Mutating a minibinder against a Lactobacillaceae cadherin domain-containing protein

The target is a cadherin domain-containing protein from Lactobacillaceae, possibly a single domain of it.

Target sequence: MEINDFLTIDKLGNSFLAVKGYSENKNRDSGELESYSLEISIQDEKSPFYFDLITVKVKNLNPTVAVESLKNSKTTPVKLANLQMGQFNGRIWINCTDVLPVPTSK

Starting binder sequence: MSRRERVERAFRELRAALRALKRRYPDDDFRVFRELRVERRALVARYGLSPAATKELLRGIQPEYERLEAEANQ

Structure prediction before any mutation:
């Protein structure tokens, strides 16, 4: 499904699976770390993007779910704080301010 | 072929693809999920699945992935 017709954050749902560890986003000129990116699979079946992948920029250099904790090959359920989505020059951007742990099912 | 039969065939093929991808890329779930999306789209086209049927297909796949993860941790 194309996202550009009904771009709202609610369409992503609230069930996210990090399928890759954090990637670093560095300033091109200085080499300084500016943010992280995280690859997320949408796991909410009510979402039109169910099982699609999105890239989320993490605007936090010290996220609650630690960078080291996501370096293994296993996927990890996460919550995304202040998840926002918009458009700039026809490109979709998605960002959040923190990556939070999901309580285990009990 | 009925709608039920199309979904069932698509499910068996997508499940097989998931298992093969997990075996091929045991340490790269990003690639597993990316390649699985390609297979899903091909199967949706091949079997003419509606959006509702596609959601049903994916609902069946989610526990299969969870089971494969559980087995890998044993």

All structures here are computed, as is every judgment that a mutation strengthens, weakens or preserves binding; nothing is measured.

The first candidate is Pro26→Ile + Asp29→Ser + Ile61→Val, and against the starting design its predicted binding is far stronger. On the binder's second helix, Asp29 rested against target Thr75, whereas Ser29 hydrogen-bonds to the backbone of the target loop at Asn72, Ser73 and Lys74. A small, uncharged side chain plausibly lets the helix approach that loop. Ile26 only grazes target Ser73, as the proline did, and Val61 keeps the contact with target Phe51. Credit cannot be divided among the three, and all pass into the new incumbent.

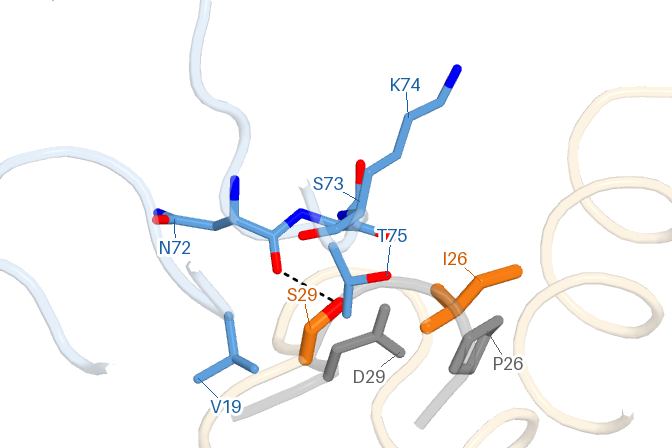
Asp29→Ser and Pro26→Ile near target Asn72, Ser73, Lys74 and Thr75, with old side chains gray, new ones orange and target residues blue. Dashes in these pictures mark polar contacts in a single prediction; the discussion ignores those that don't recur across predictions.

There is reason to expect that Tyr65→Phe leaves binding about where it was. Without its hydroxyl, this ring on the third helix shifts from target Thr75 to Leu17 and Phe51, while binder Phe33 loses Leu17 and Val61 loses Phe51. It looks like an even trade, and Tyr65 stays.

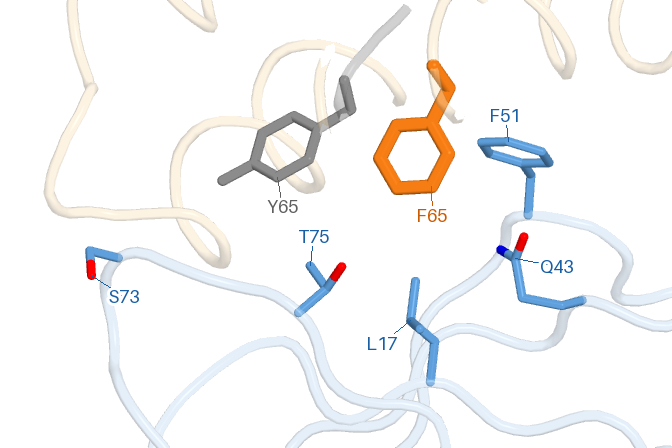
Tyr65→Phe with target Leu17, Phe51 and Thr75.

Phe33→Tyr + Arg40→Ser + Glu69→Asp is flagged as a large predicted loss. No reliable pose emerges, so we can only consider what was there before. Binder Phe33 lies across a largely hydrophobic patch of target Leu17, Val19, Ser41, Phe51, Leu53 and Thr75, where a hydroxyl may be unwelcome. Arg40 forms a salt bridge with target Asp52, and Glu69 reaches target Lys74 and Thr75. Any of the three changes could be responsible.

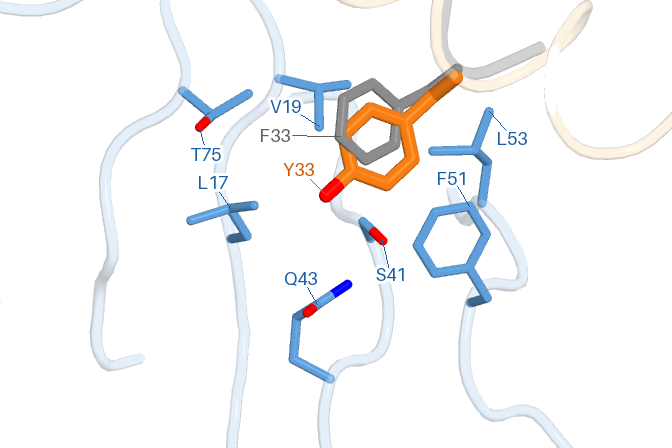
Phe33→Tyr among target Leu17, Val19, Ser41, Phe51, Leu53 and Thr75.

Phe33→Met + Arg37→Ile + Leu58→Val is classed by the prediction as strongly affinity-reducing. Met33 retains only target Phe51 and Leu53 from the patch the ring covered. Ile37 exchanges a salt bridge with target Asp52 for packing on Asp52 and Leu53, although binder Arg41 picks up that charge pairing. Val58 still meets target Tyr50 and Phe51. I suspect the reduced coverage at 33, but it is not isolated.

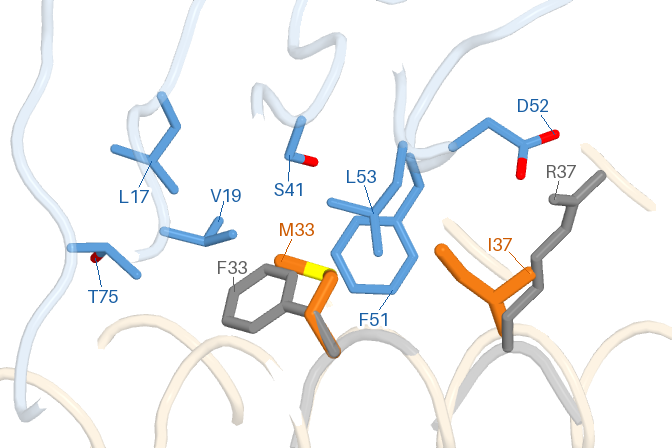
Phe33→Met and Arg37→Ile with target Val19, Phe51, Asp52 and Leu53.

With Glu69→Val, the binder's modelled hold loosens greatly, and no dependable pose remains. The glutamate, on the third helix, lies against target Lys74 and hydrogen-bonds to Thr75, including its backbone. Valine is short and nonpolar and cannot make such bonds, which suggests that this position needs reach and polarity.

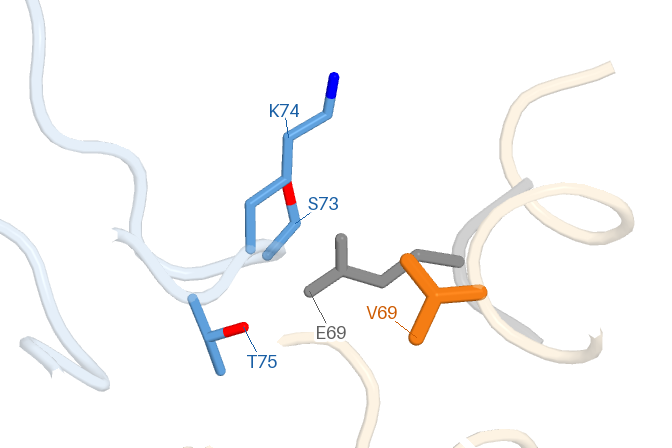
Glu69→Val, laid onto the earlier pose, beside target Ser73, Lys74 and Thr75.

The Phe30→Asn variant is predicted to bind far less strongly than the incumbent, and it too cannot be placed with confidence. Binder Phe30 covers target Val19, Lys20, Glu39 and Leu53, and makes a main-chain hydrogen bond with Val19. Asparagine has the same backbone, so the likely cost is the hydrophobic surface around that bond.

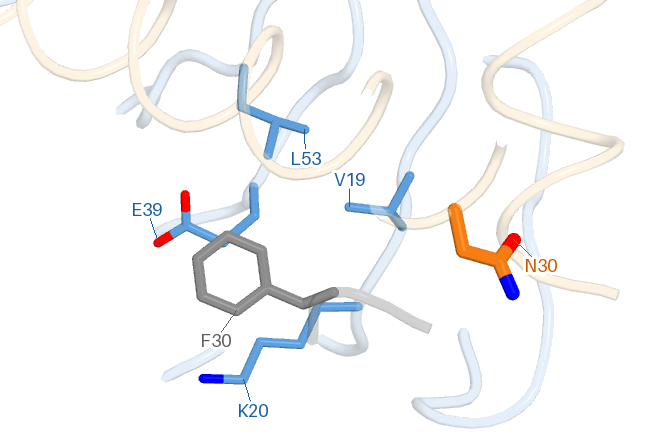
Phe30→Asn, laid onto the earlier pose, with target Val19, Lys20, Glu39 and Leu53.

Asp27→Leu + Leu58→Ala + Val61→Trp computes as far weaker than the incumbent, without a trustworthy pose. Asp27, in the binder's loop, hardly meets the target, but Leu58 sits on target Tyr50 and Phe51, and Val61 on Phe51. Alanine could leave a gap and tryptophan could crowd the same spot, though neither effect is established.

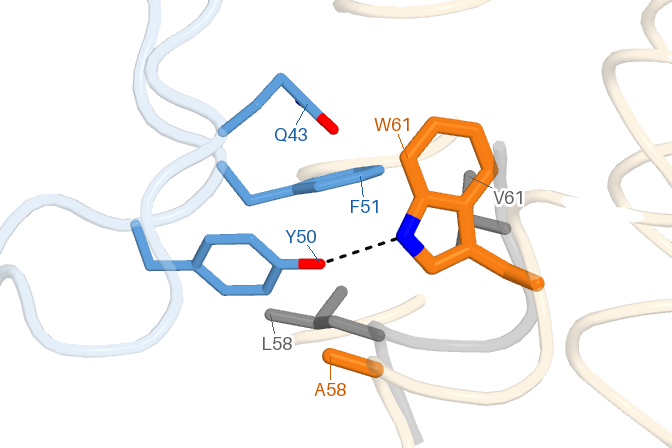
Val61→Trp and Leu58→Ala near target Gln43, Tyr50 and Phe51.

We should expect Ile26→Pro + Leu58→Ile + Glu69→Arg to make binding much weaker. The model settles on no clear complex. Proline restores the starting residue at a marginal contact, and isoleucine reshapes the contact with target Tyr50 and Phe51. Arg69 puts a positive charge where glutamate lay against target Lys74, making it my main suspect, given that position 69 has already proved sensitive alone.

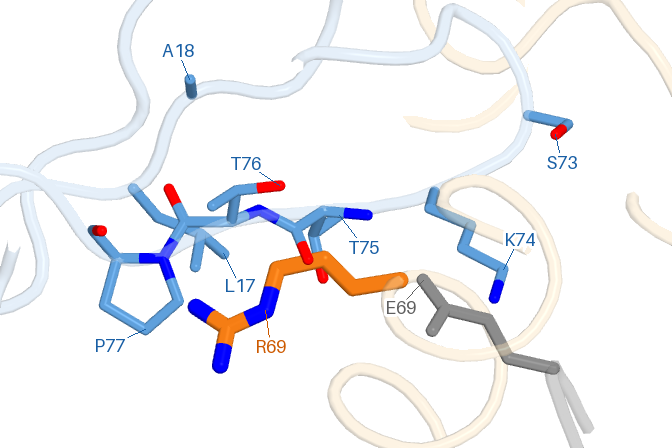
Glu69→Arg, laid onto the earlier pose, near target Lys74, Thr75 and Thr76.

For Asp27→Gln + Asp28→Asn + Phe33→Val, predicted affinity is sharply down, again with no convincing pose. The binder's two loop aspartates only skim target Asn72 and Ser73. Valine is much too small to span the patch under Phe33, which is the likelier explanation, although the loss of two negative charges cannot be excluded.

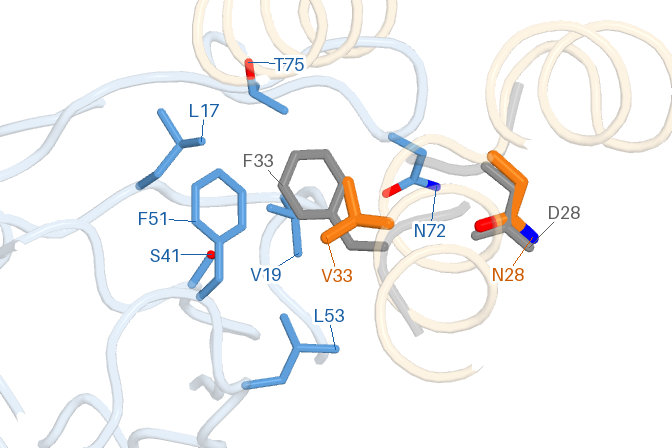
Phe33→Val and Asp28→Asn, laid onto the earlier pose, with target Val19, Phe51, Leu53 and Asn72.

Asp28→Trp + Ser29→Asp + Tyr65→Asp falls, by computation, in the strongly affinity-reducing class. With no secure pose, the causes remain guesses. Tryptophan adds bulk beside the target's Asn72 loop, Asp29 returns a charge to where serine bonded with that loop's backbone, and Asp65 removes the ring from target Thr75. The incumbent stands.

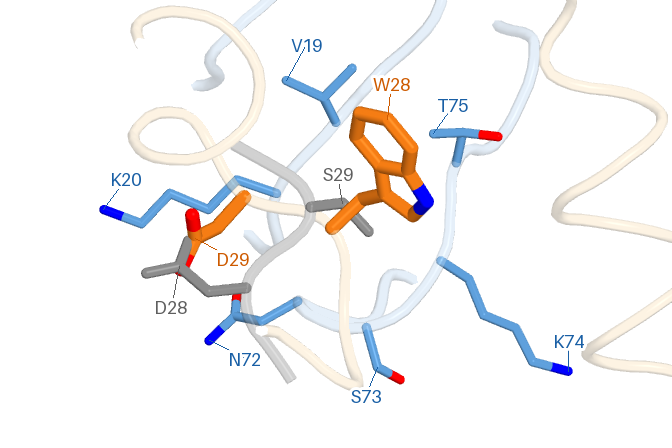
Ser29→Asp and Asp28→Trp, laid onto the earlier pose, beside target Asn72, Ser73 and Lys74.

With Gln62→Met, the predicted hold tightens. Glutamine, on the binder's third helix, hydrogen-bonded to target Thr75; methionine instead packs against target Leu17, Gln43 and Phe51. A flexible nonpolar chain seems to suit this edge of the hydrophobic patch, enough to outweigh both the lost bond and the loss of one from binder Glu69 to Thr75. Met62 joins the incumbent.

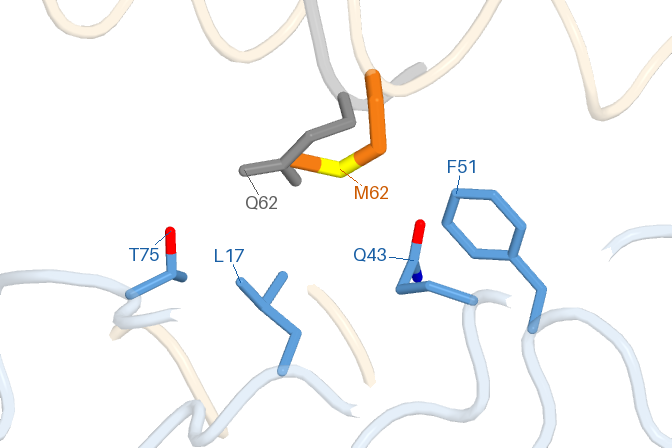
Gln62→Met with target Leu17, Gln43, Phe51 and Thr75.

The Ser29→Ala + Lys55→Asn + Leu58→Gln variant is modelled to bind about as strongly as the incumbent. Ala29 gives up the hydroxyl's bonds but keeps the main-chain bond with target Asn72 and packs on Lys74, so smallness may matter more here than the hydroxyl. Asn55 still touches target Tyr50, and Gln58 both Tyr50 and Phe51. The salt bridge to target Asp52 passes from binder Arg40 to Arg37. None of these mutations is kept.

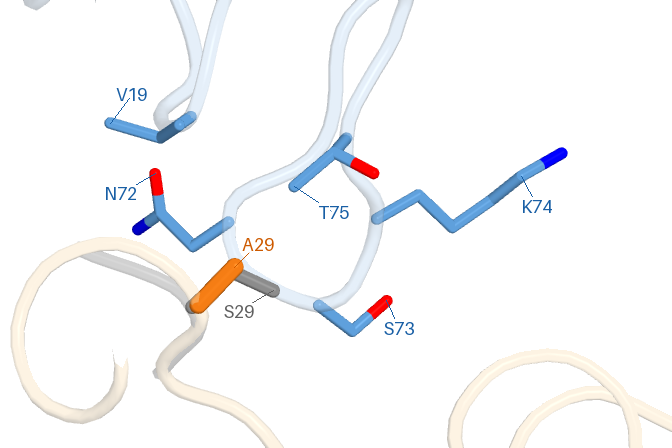
Ser29→Ala beside target Asn72, Ser73 and Lys74.

Arg59→Gly is roughly equivalent to the incumbent in predicted binding. The salt bridge from the third helix to target Glu45 disappears, and glycine merely brushes target Tyr50, while binder Glu69 regains its bond to Thr75. Salt bridges often contribute little when water competes for both partners, and that may apply here. Arg59 remains.

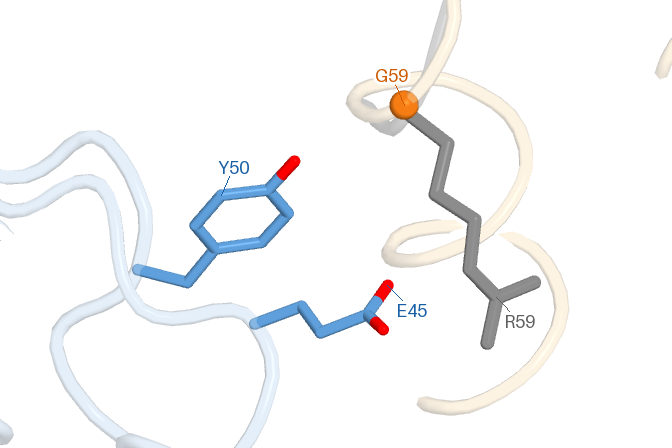
Arg59→Gly near target Glu45 and Tyr50.

Phe30→Leu can be expected to make binding neither appreciably stronger nor weaker. Leucine keeps the main-chain bond with target Val19 and the packing on Val19, Lys20 and Glu39, losing only Leu53. Set beside the asparagine result, this suggests that position 30 needs hydrophobic bulk but not necessarily a ring. The incumbent keeps Phe30.

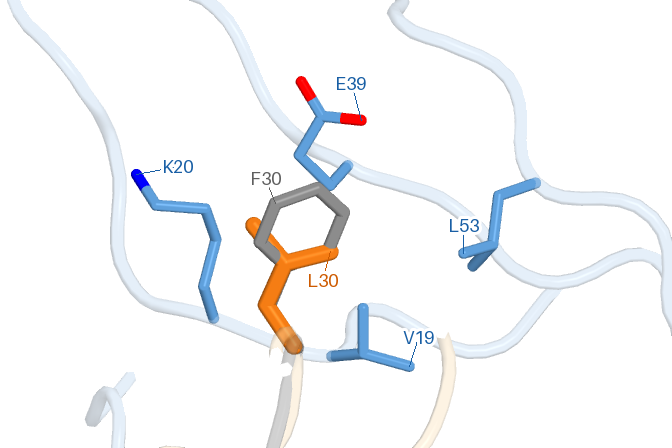
Phe30→Leu with target Val19, Lys20, Glu39 and Leu53.

Asp27→Glu + Phe33→Tyr + Tyr65→Phe registers a steep predicted drop. Tyr33 stays on target Val19, Ser41, Phe51 and Leu53 but lets go of Leu17 and Thr75, and binder Met62 also loses Leu17. Glu27 is only lightly in contact, and Phe65 still rests on target Thr75. Since Tyr65→Phe was neutral in an earlier background, suspicion falls on the hydroxyl at 33, without proof.

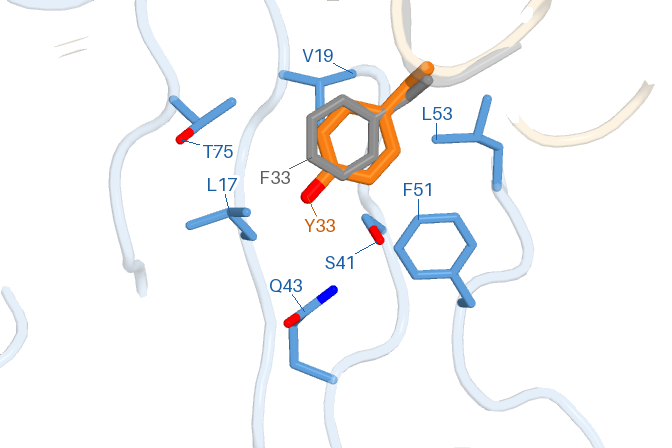
Phe33→Tyr with target Leu17, Val19, Ser41, Gln43, Phe51 and Thr75.

Phe33→Leu + Arg37→Lys + Arg41→Gln is computed to be strongly affinity-reducing, and yields no credible pose. In the incumbent, Arg37 now scarcely reaches target Asp52 and Leu53, and Arg41 has no consistent contact. That points toward position 33, where leucine is hydrophobic but lacks the broad, flat face of phenylalanine.

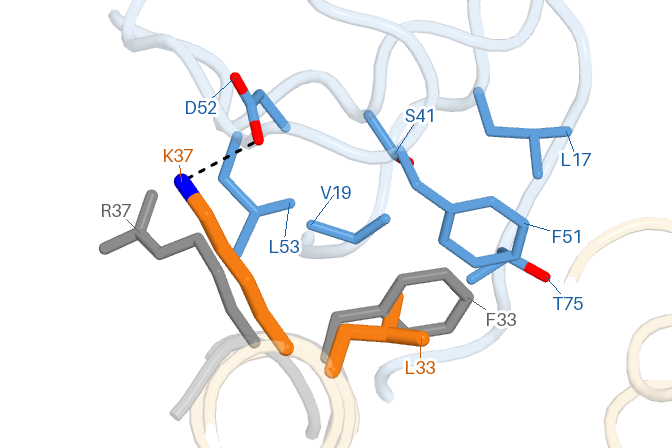
Phe33→Leu and Arg37→Lys with target Val19, Phe51, Asp52 and Leu53.

With Arg37→Asn, the modelled grip on the target tightens. The long arginine on the second helix made only glancing contact with target Asp52 and Leu53, whereas asparagine hydrogen-bonds to the backbone of target Phe51. A short, neutral amide appears well matched to this strand, and Asn37 is carried forward.

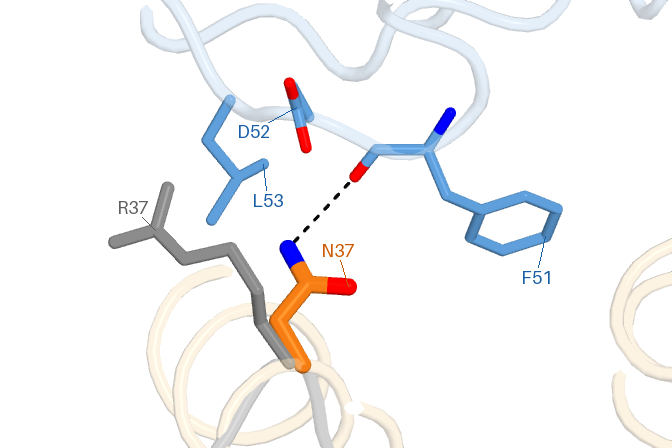
Arg37→Asn beside target Phe51, Asp52 and Leu53.

The Asn37→Glu variant is predicted to bind less strongly than the incumbent. Glutamate packs on target Leu53 and bonds to its backbone, but gives up the bond to Phe51 and brings a negative charge close to target Asp52. Repulsion together with the lost bond would account for the decline, and Asn37 stays.

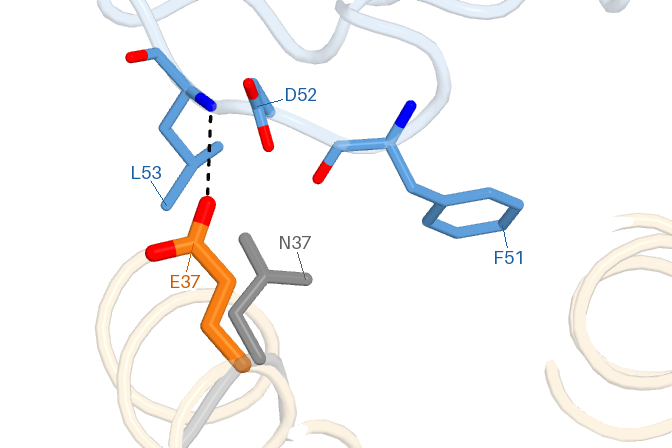
Asn37→Glu beside target Phe51, Asp52 and Leu53.

The best design overall therefore carries Pro26→Ile + Asp29→Ser + Arg37→Asn + Ile61→Val + Gln62→Met. It has a confidently modelled interface and is predicted to bind far better than the start.

Final binder sequence: MSRRERVERAFRELRAALRALKRRYIDDSFRVFRELNVERRALVARYGLSPAATKELLRGVMPEYERLEAEANQ

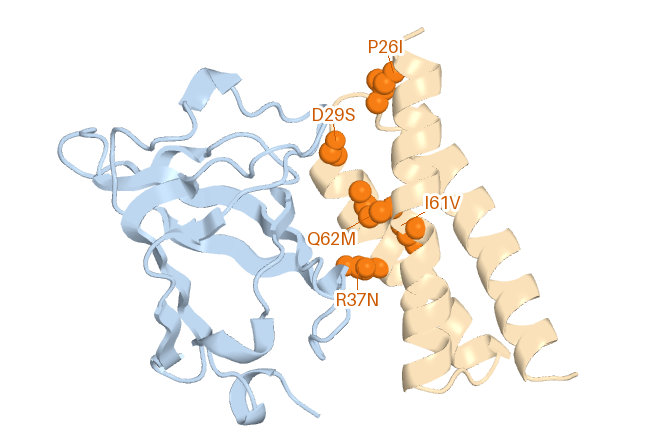
The whole final complex, with the target pale blue, the binder pale orange and side chains that differ from the start as orange spheres.

What the predictions favor against this target is hydrophobic coverage of its Leu17, Val19, Phe51 and Leu53, bordered by hydrogen bonds to its backbone. On the binder, that means phenylalanine at 33, since every candidate replacing it fared far worse, albeit always with other mutations. Position 30 takes phenylalanine or leucine, and methionine beats glutamine at 62. A small serine or alanine suits 29, against the target's Asn72 loop, and asparagine suits 37, against the Phe51 backbone. Glutamate is best retained at 69, although it is not among the final model's main contacts.

The predictions are more permissive elsewhere on the binder: 65 accepts either aromatic ring tried, 58 can accommodate glutamine, and the salt bridge from 59 appears dispensable. They argue against a small polar residue at 30, a short nonpolar one at 69 and a negative charge at 37 beside target Asp52, and, less directly, against shrinking Phe33 or adding a hydroxyl to it.